# Fitting a minibinder to a fungal PUB domain-containing protein

Let's begin with a phenylalanine. It sits in a short loop between two strands of our target, a PUB domain-containing protein from Fomitopsidaceae, and two helices of a 65-residue minibinder meet around its ring. Nobody has measured binding here: both the structures and the outcomes are computed predictions.

The target sequence: MSQIPPQPDHSEIAAAIERRVQAEREKAQADAALKAQREFEQLRDKRQEFRRLIDPGILRPNARELAIEALITLKTLAENILAHPGEDKYKRFKPTNTKIKKVLVDPKGTLEYAVAMGFRPEVVDFQPYYIFSDRLKGDLEIGLAIIHETLERELAKQERAERIRREAKEAELEAKEKVSLPLPTAATH

The starting binder: MTVDQFFAVRGLQQLIRKFASGEVKDAREYREGLEFILGNYDDPDIRRRLTENAAIAYRRVARLR

Computed backbone of the complex, before any changes:
Amino acid sequence: MSQIPPQPDHSEIAAAIERRVQAEREKAQADAALKAQREFEQLRDKRQEFRRLIDPGILRPNARELAIEALITLKTLAENILAHPGEDKYKRFKPTNTKIKKVLVDPKGTLEYAVAMGFRPEVVDFQPYYIFSDRLKGDLEIGLAIIHETLERELAKQERAERIRREAKEAELEAKEKVSLPLPTAATH
Amino acid sequence: MTVDQFFAVRGLQQLIRKFASGEVKDAREYREGLEFILGNYDDPDIRRRLTENAAIAYRRVARLR
């Protein structure tokens, strides 16, 4: 029996199996890492797309107050969709509605932002709509996040500017009081 | 092309398709559909083009139905 060429025993087969299992696990980890890198790059690219649509696309080409009103309106549309996922009434707007036309259609870049967030033009029963597509919920969430960061930044800039203006006016008033401070009139007490 | 022009064309296309399929049965229903479309637009040029193109399309589709 010991003179017969040895066949693999259970220990050698088990070791071969272990090596194969380890190689498969390492490949699965590498594939997961590659997938995660692609997803990170796609998310970064999408965020950059929305930032280009908002700063040069909406804030710069419009009057500041109109741009802010448009961003608040886009924010409200997106928040209502996310808060009410089964309610179709929140997933559409009419481009011919007077406020919508003034705030989302007539200004530069605002309608493009809505389209980037997942709204698409559609006619339903002869009426014009922009309707949100549920499969684009990820784009809606990213676009909403960029609106939030933009509004926070613009609010902080506005508050800083108002403080500086108020402090300058107070300094001017104090300078005037020093120059024009006469003796009190003796007419009262 | 403006947003109103884009939607006007698509509205008319919907009316034509519904007339060709028989969902819009006759001239009266076709005219009612056209009035629904026109109710969205104040621009006289858009309204004129819709009316003219709707009349042309009605004649062509009615012969093929």

That phenylalanine is the target's F126. The binder reaches it with Q14, L15 and K18 from helix 1, and F36 and I37 from helix 2. Nearer the start of helix 1, the binder's V3, F6 and F7 lie against the target's strands and their surroundings.

## 1. Q14I

We start in helix 1 with Q14I. The binder's glutamine rests against the target's F126 and hydrogen-bonds to the backbone of V123 and F126.

Predicted binding is weaker. Isoleucine touches both residues, but its side chain cannot form hydrogen bonds, and nonpolar contact is probably a poor exchange where the target offers backbone polar groups. We keep Q14.

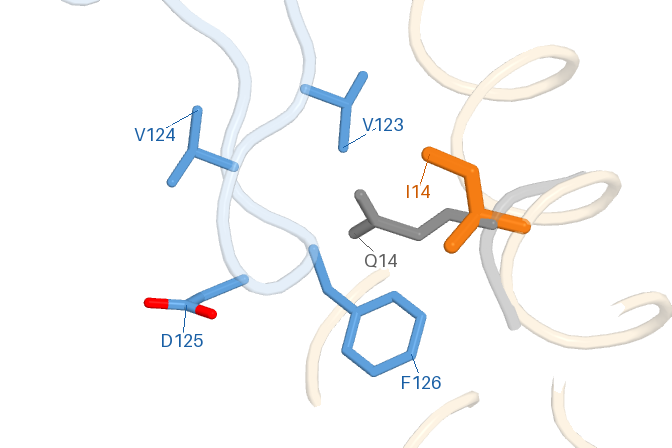
Q14I beside target residues V123 to F126, with the old side chain in gray, the new one in orange and the target's residues in blue. The close-ups each come from a single predicted structure, whose polar contacts are dashed; the description keeps to bonds found in a majority of the models.

## 2. N40T

Over in helix 2, N40T replaces an asparagine that touches the target's T96 and P128 and hydrogen-bonds to Q127.

This mutation is computed to be favorable, and we carry it forward. Threonine keeps the hydrogen bond and lies against Q127 and P128, while the binder's neighboring Y41 settles onto T96 and P128. Having both a hydroxyl and a methyl group may suit this partly polar spot.

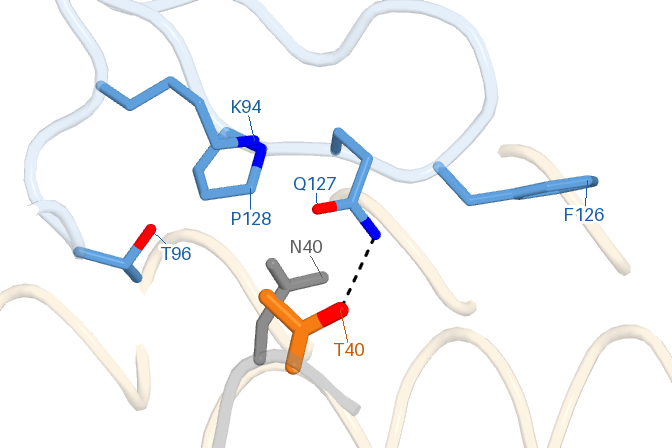
N40T with the target's T96, Q127 and P128.

## 3. F36H

One turn back along helix 2, F36H changes a ring that contacts the target's F126 and Q127.

The result is inferior by the score. Histidine retains both contacts and adds a backbone hydrogen bond to Q127, but the binder's Y41 leaves T96 and P128. Perhaps the smaller, more polar ring covers F126 less well.

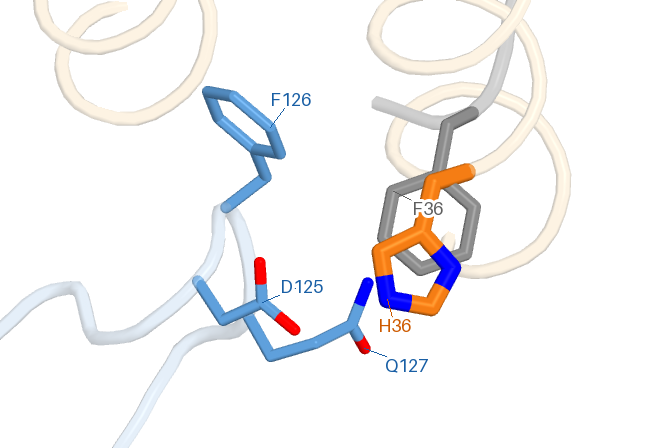
F36H next to the target's D125, F126 and Q127.

## 4. V3A

Near the binder's N terminus, V3A shortens a valine that leans on V105, in a target helix.

This is expected to reduce affinity sharply. The binder can no longer be placed with confidence, so we have no new contacts to inspect. A reasonable guess is that valine's two methyl groups help anchor this end of helix 1.

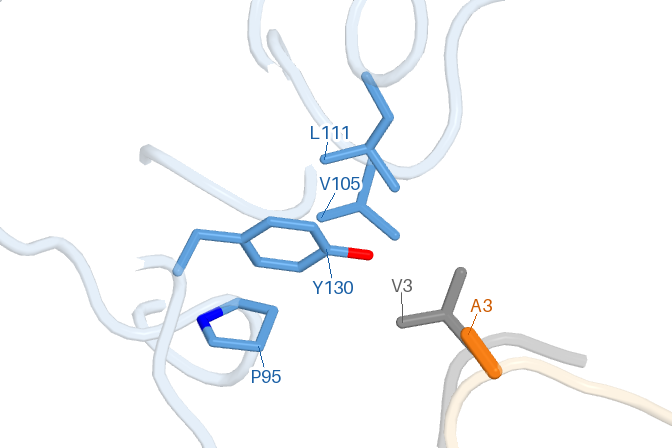
V3A among the target's P95, V105, L111 and Y130.

## 5. T40N/Y41F

Now take a pair, T40N/Y41F. The binder's T40 hydrogen-bonds to the target's Q127 and touches Q127 and P128; Y41, in the following loop, rests on T96 and P128.

The predicted effect is strongly negative, with no reliable arrangement of the complex. Restoring asparagine undoes an earlier gain, and removing the tyrosine hydroxyl may add to the cost, but this trial cannot separate the two.

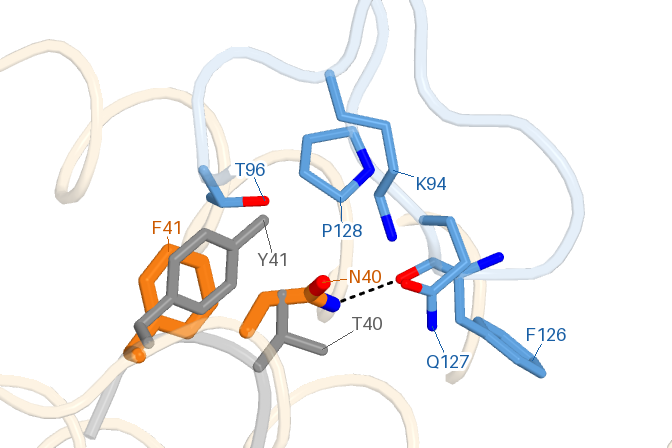
T40N/Y41F near the target's T96, Q127 and P128.

## 6. F6L

Back in helix 1, F6L replaces the ring that lies against the target's P121.

Predicted binding is much weaker. Leucine finds no lasting contact, and the binder's Y41 loses the target's T96, although R10 gains a hydrogen bond to the P121 backbone. Aromatic faces often stack well on proline, and a branched side chain may be unable to reproduce that fit.

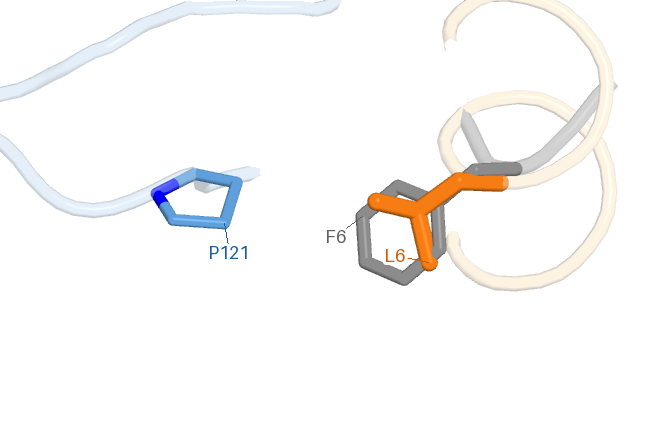
F6L opposite the target's P121.

## 7. F6T

With F6T, the same phenylalanine on the target's P121 gives way to a small polar residue.

By the score, this is far inferior to the best design so far. Threonine makes no steady contact, even as the binder's R10 reaches the target's V123 and K18 forms a salt bridge with D125. It is probably too short to cover the proline, and it also tends to fit helices poorly.

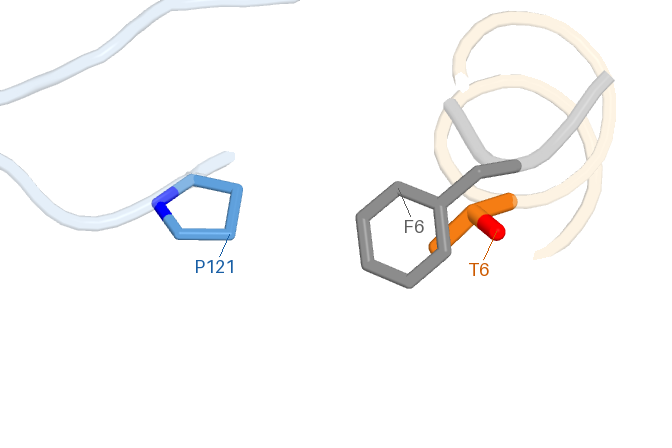
F6T with the target's P121.

## 8. F7W/G11L

Next comes F7W/G11L, both in helix 1. The binder's F7 nestles among the target's P95, P121, P128, Y129 and Y130, while G11 only grazes V123 and F126.

The pair is computed to be highly unfavorable, and the binder's position becomes uncertain. Enlarging two residues on the same helical face could crowd the interface, though we cannot assign that to either mutation here.

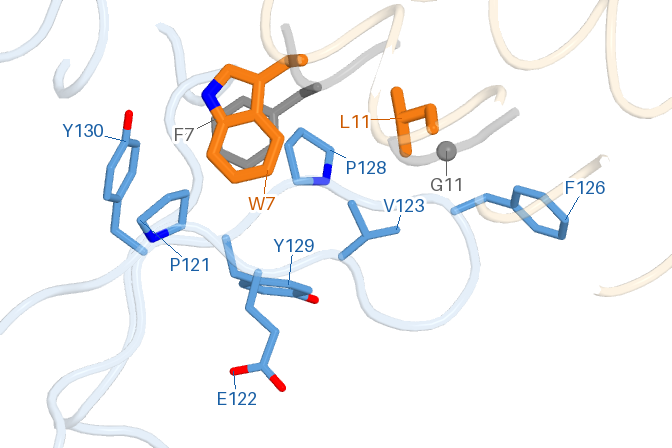
F7W/G11L with the target's P121, V123, F126, P128, Y129 and Y130.

## 9. F6Y/L15F

In F6Y/L15F, the binder's ring on target P121 gains a hydroxyl, and its leucine against target F126 becomes aromatic.

The predicted effect is negative. Y6 hardly reaches P121, and F15 touches F126 while the binder's F36 loses it. The binder's F7 and Q14 pick up V123, but Y41 leaves P128. Poorer proline stacking or competition around F126 could be responsible; neither mutation is isolated.

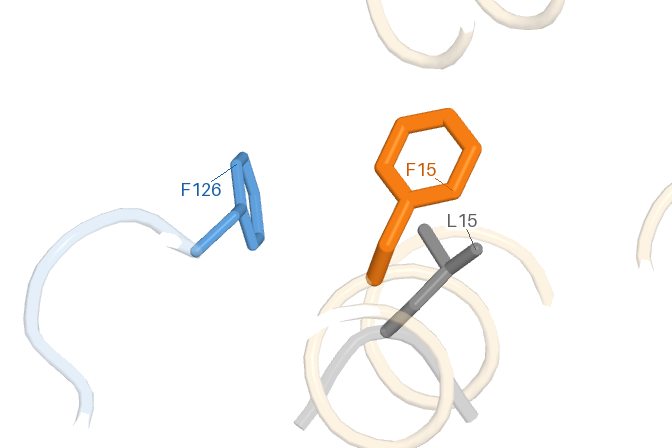
L15F beside the target's F126.

## 10. I37V

What about a single carbon? I37V trims a helix 2 side chain that presses on the target's F126.

It is expected to reduce affinity greatly. Valine still meets F126, and the binder's Q14 gains V123, but F36 loses Q127 and Y41 loses T96 and P128. Isoleucine's extra reach may determine how helix 2 sits against the target.

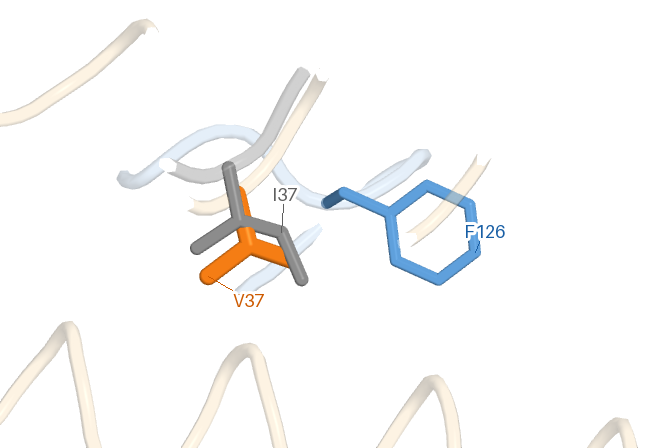
I37V alongside the target's F126.

## 11. F36R

F36R puts a long, positively charged side chain where the binder's phenylalanine touches the target's F126 and Q127.

Predicted binding is stronger, making N40T/F36R the best design so far. Arginine lies against F126 and makes a backbone hydrogen bond to Q127; the binder's Q14 gains V123, while Y41 loosens from T96 and P128. Histidine also made that bond and lost those Y41 contacts, so neither explains the difference. More plausibly, arginine's long stem covers F126 while bringing charge near the target's acidic D125.

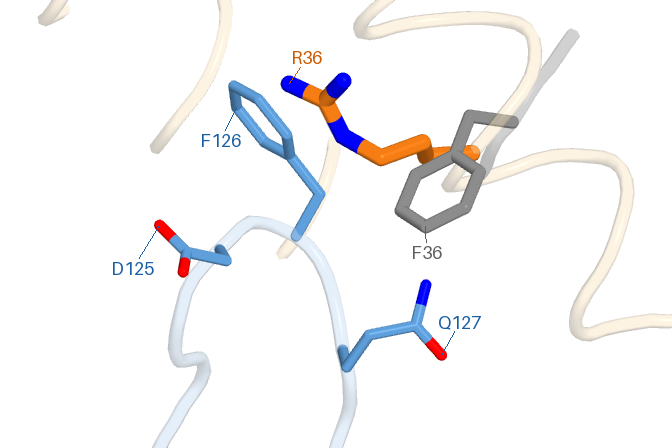
F36R with the target's D125, F126 and Q127.

## 12. F6I

We return to the binder's phenylalanine on target P121, this time with F6I.

The mutation is computed to be very unfavorable. Isoleucine holds no consistent contact with the target. Taken with leucine and threonine, it suggests that this position needs the reach and flat face of a ring, beyond simple hydrophobicity.

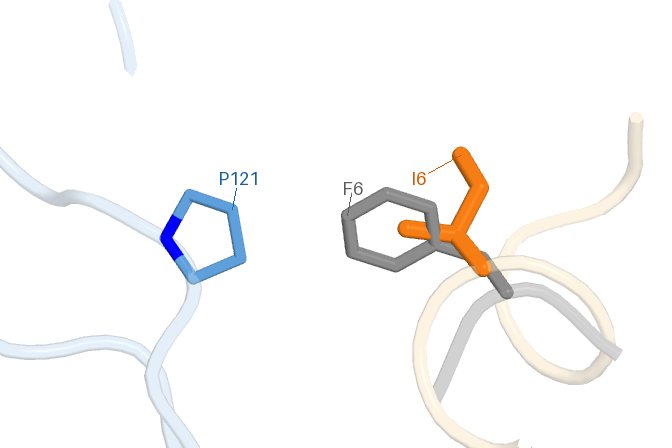
F6I next to the target's P121.

## 13. Y41H

Y41H alters the binder's loop tyrosine, which by now only brushes the target's P128.

This design is far inferior by the score. Histidine has no stable target contact, and helix 1 changes partners: V3 loses the target's V105, F7 loses Y129 and Q14 loses its packing on V123. Meanwhile F7 gains E122, and R10 touches V123 and forms a salt bridge with E122. Such distant changes hint that tyrosine helps position the binder as a whole.

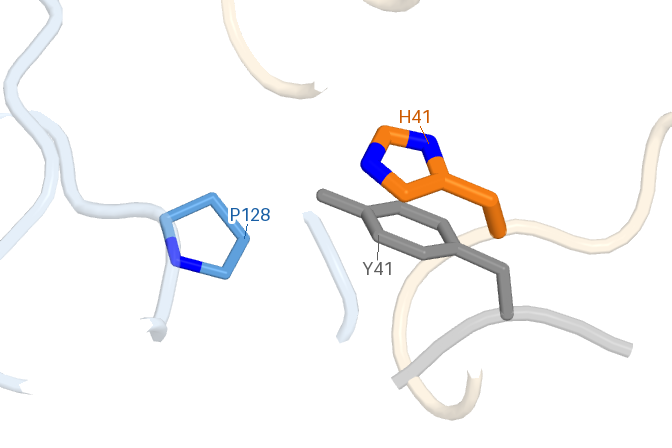
Y41H near the target's P128.

## 14. G11A/G33A

G11A/G33A adds a methyl group to each of the two helices. The binder's G11 lies just within reach of the target's V123 and F126, and G33 skims F126.

Together they are expected to enhance affinity, and both are carried forward. A33 now sits against F126, A11 remains in marginal contact, and the binder's R36 loses its backbone hydrogen bond to Q127. Better packing may contribute, as may alanine's greater preference for helices, but we cannot credit either mutation alone.

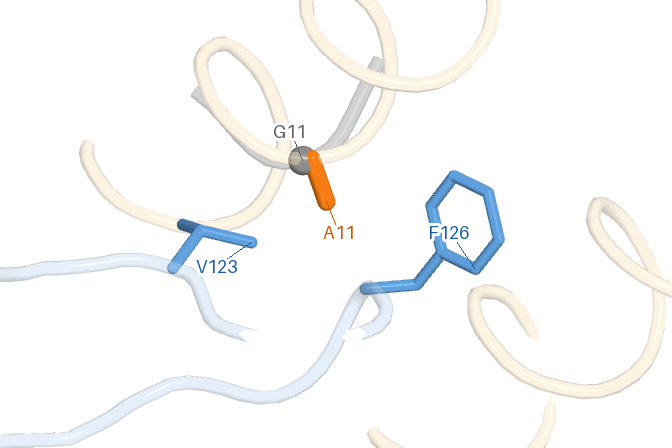
G11A facing the target's V123 and F126.

## 15. A11L

A11L enlarges the new helix 1 alanine, which scarcely meets the target's V123 and F126.

Predicted binding is essentially unchanged, so alanine stays. Leucine contacts V123, F126 and Q127, but the binder's F7 loses Y129 and T40 loses its hydrogen bond to Q127. The gains and losses may cancel. This tolerance also casts suspicion on F7W in trial 8, although the surrounding sequence has since changed.

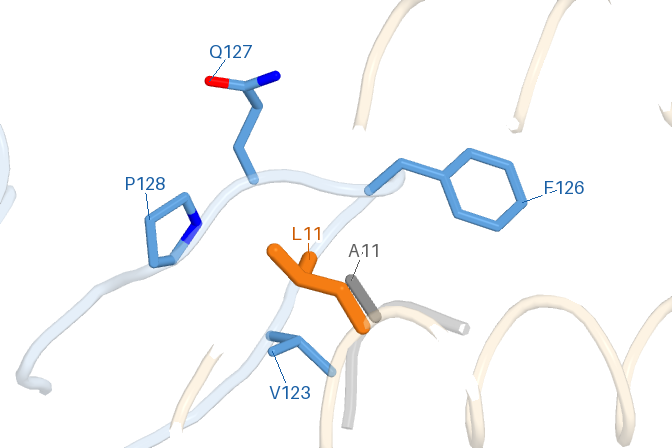
A11L among the target's V123, F126, Q127 and P128.

## 16. F7Y

Consider F7Y, which adds a hydroxyl to the binder ring surrounded by the target's P95, P121, V123, P128, Y129 and Y130.

The predicted effect is large and negative. No trustworthy placement emerges, so our explanation is tentative: the pocket may have neither room nor a hydrogen-bonding partner for the hydroxyl.

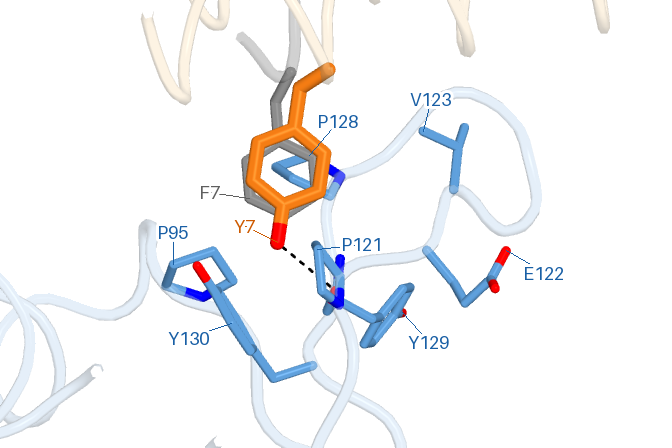
F7Y with the target's P95, P121, V123, P128, Y129 and Y130.

## 17. F7L/R10H

F7L/R10H changes that same ring in the target's pocket of prolines and tyrosines, along with a helix 1 arginine that lightly touches the target's V123.

Predicted binding is far weaker, and again the complex has no dependable geometry. Leucine may underfill the pocket, but histidine's contribution is unknown.

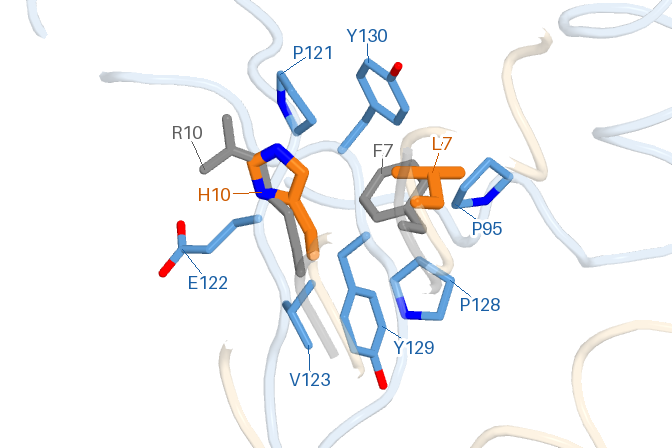
F7L/R10H near the target's P95, P121 to V123, and P128 to Y130.

## 18. Y41F

Y41F removes only the hydroxyl from the binder's loop tyrosine, which makes glancing contact with the target's P128.

The change is computed to be strongly unfavorable. Phenylalanine finds no regular partner, the binder's F7 loses Y129, and R36 loses F126. Tyrosine's own slight contact does not explain so large an effect; with histidine also faring badly, an indirect structural role seems plausible.

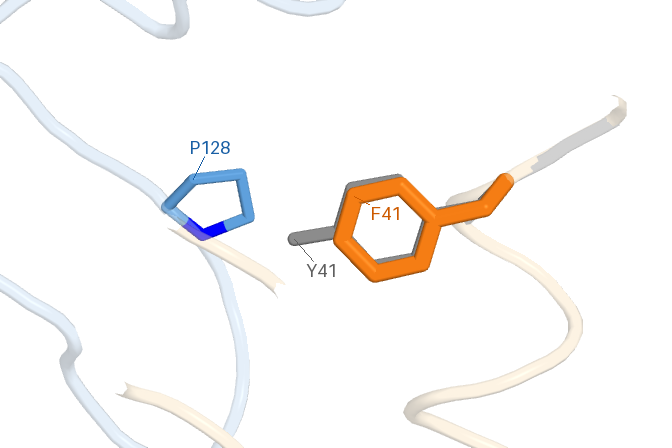
Y41F beside the target's P128.

## The resulting design

The best design overall carries G11A/G33A/F36R/N40T. It is far superior to the start by the score, and its interface is predicted with confidence.

Its sequence: MTVDQFFAVRALQQLIRKFASGEVKDAREYREALERILGTYDDPDIRRRLTENAAIAYRRVARLR

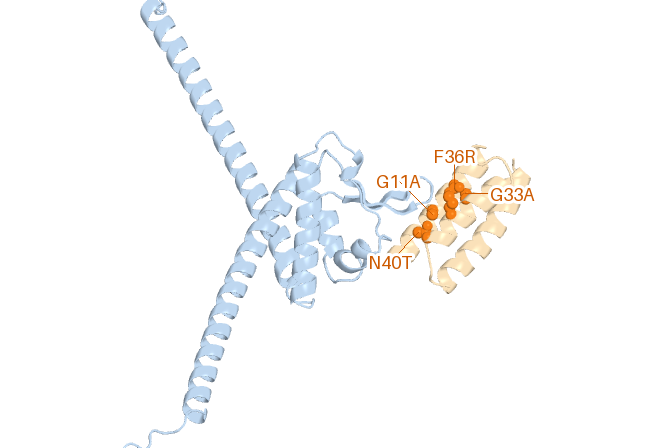
The whole final complex, with the target in pale blue, the binder in pale orange and the side chains that differ from the start as orange spheres.

## What this target wants from a binder

So what should you take away? First, the predictions favor closely fitted nonpolar side chains along helix 1: valine at binder position 3 against the target's V105, phenylalanine at 6 on P121, and phenylalanine at 7 in the pocket of prolines and tyrosines. Every trial that alters one of them, alone or in a pair, weakens predicted binding.

Second, they favor enclosing the target's F126 with the binder's L15, K18, A33, R36 and I37. Alanines at 11 and 33 are preferred as a pair over glycines, while further bulk at 11 brings no computed gain.

Third, they favor polar groups that have partners. The binder's Q14 bonds to the target backbone at V123 and F126, T40 bonds to Q127, and in the final model R36 forms a salt bridge with D125.

The predictions argue against shortening the binder's V3 or I37, removing the ring at 6, adding a hydroxyl at 7, placing histidine at 36, or trading Q14's hydrogen bonds for nonpolar contact. They also favor keeping tyrosine at 41, however little of the target it appears to touch.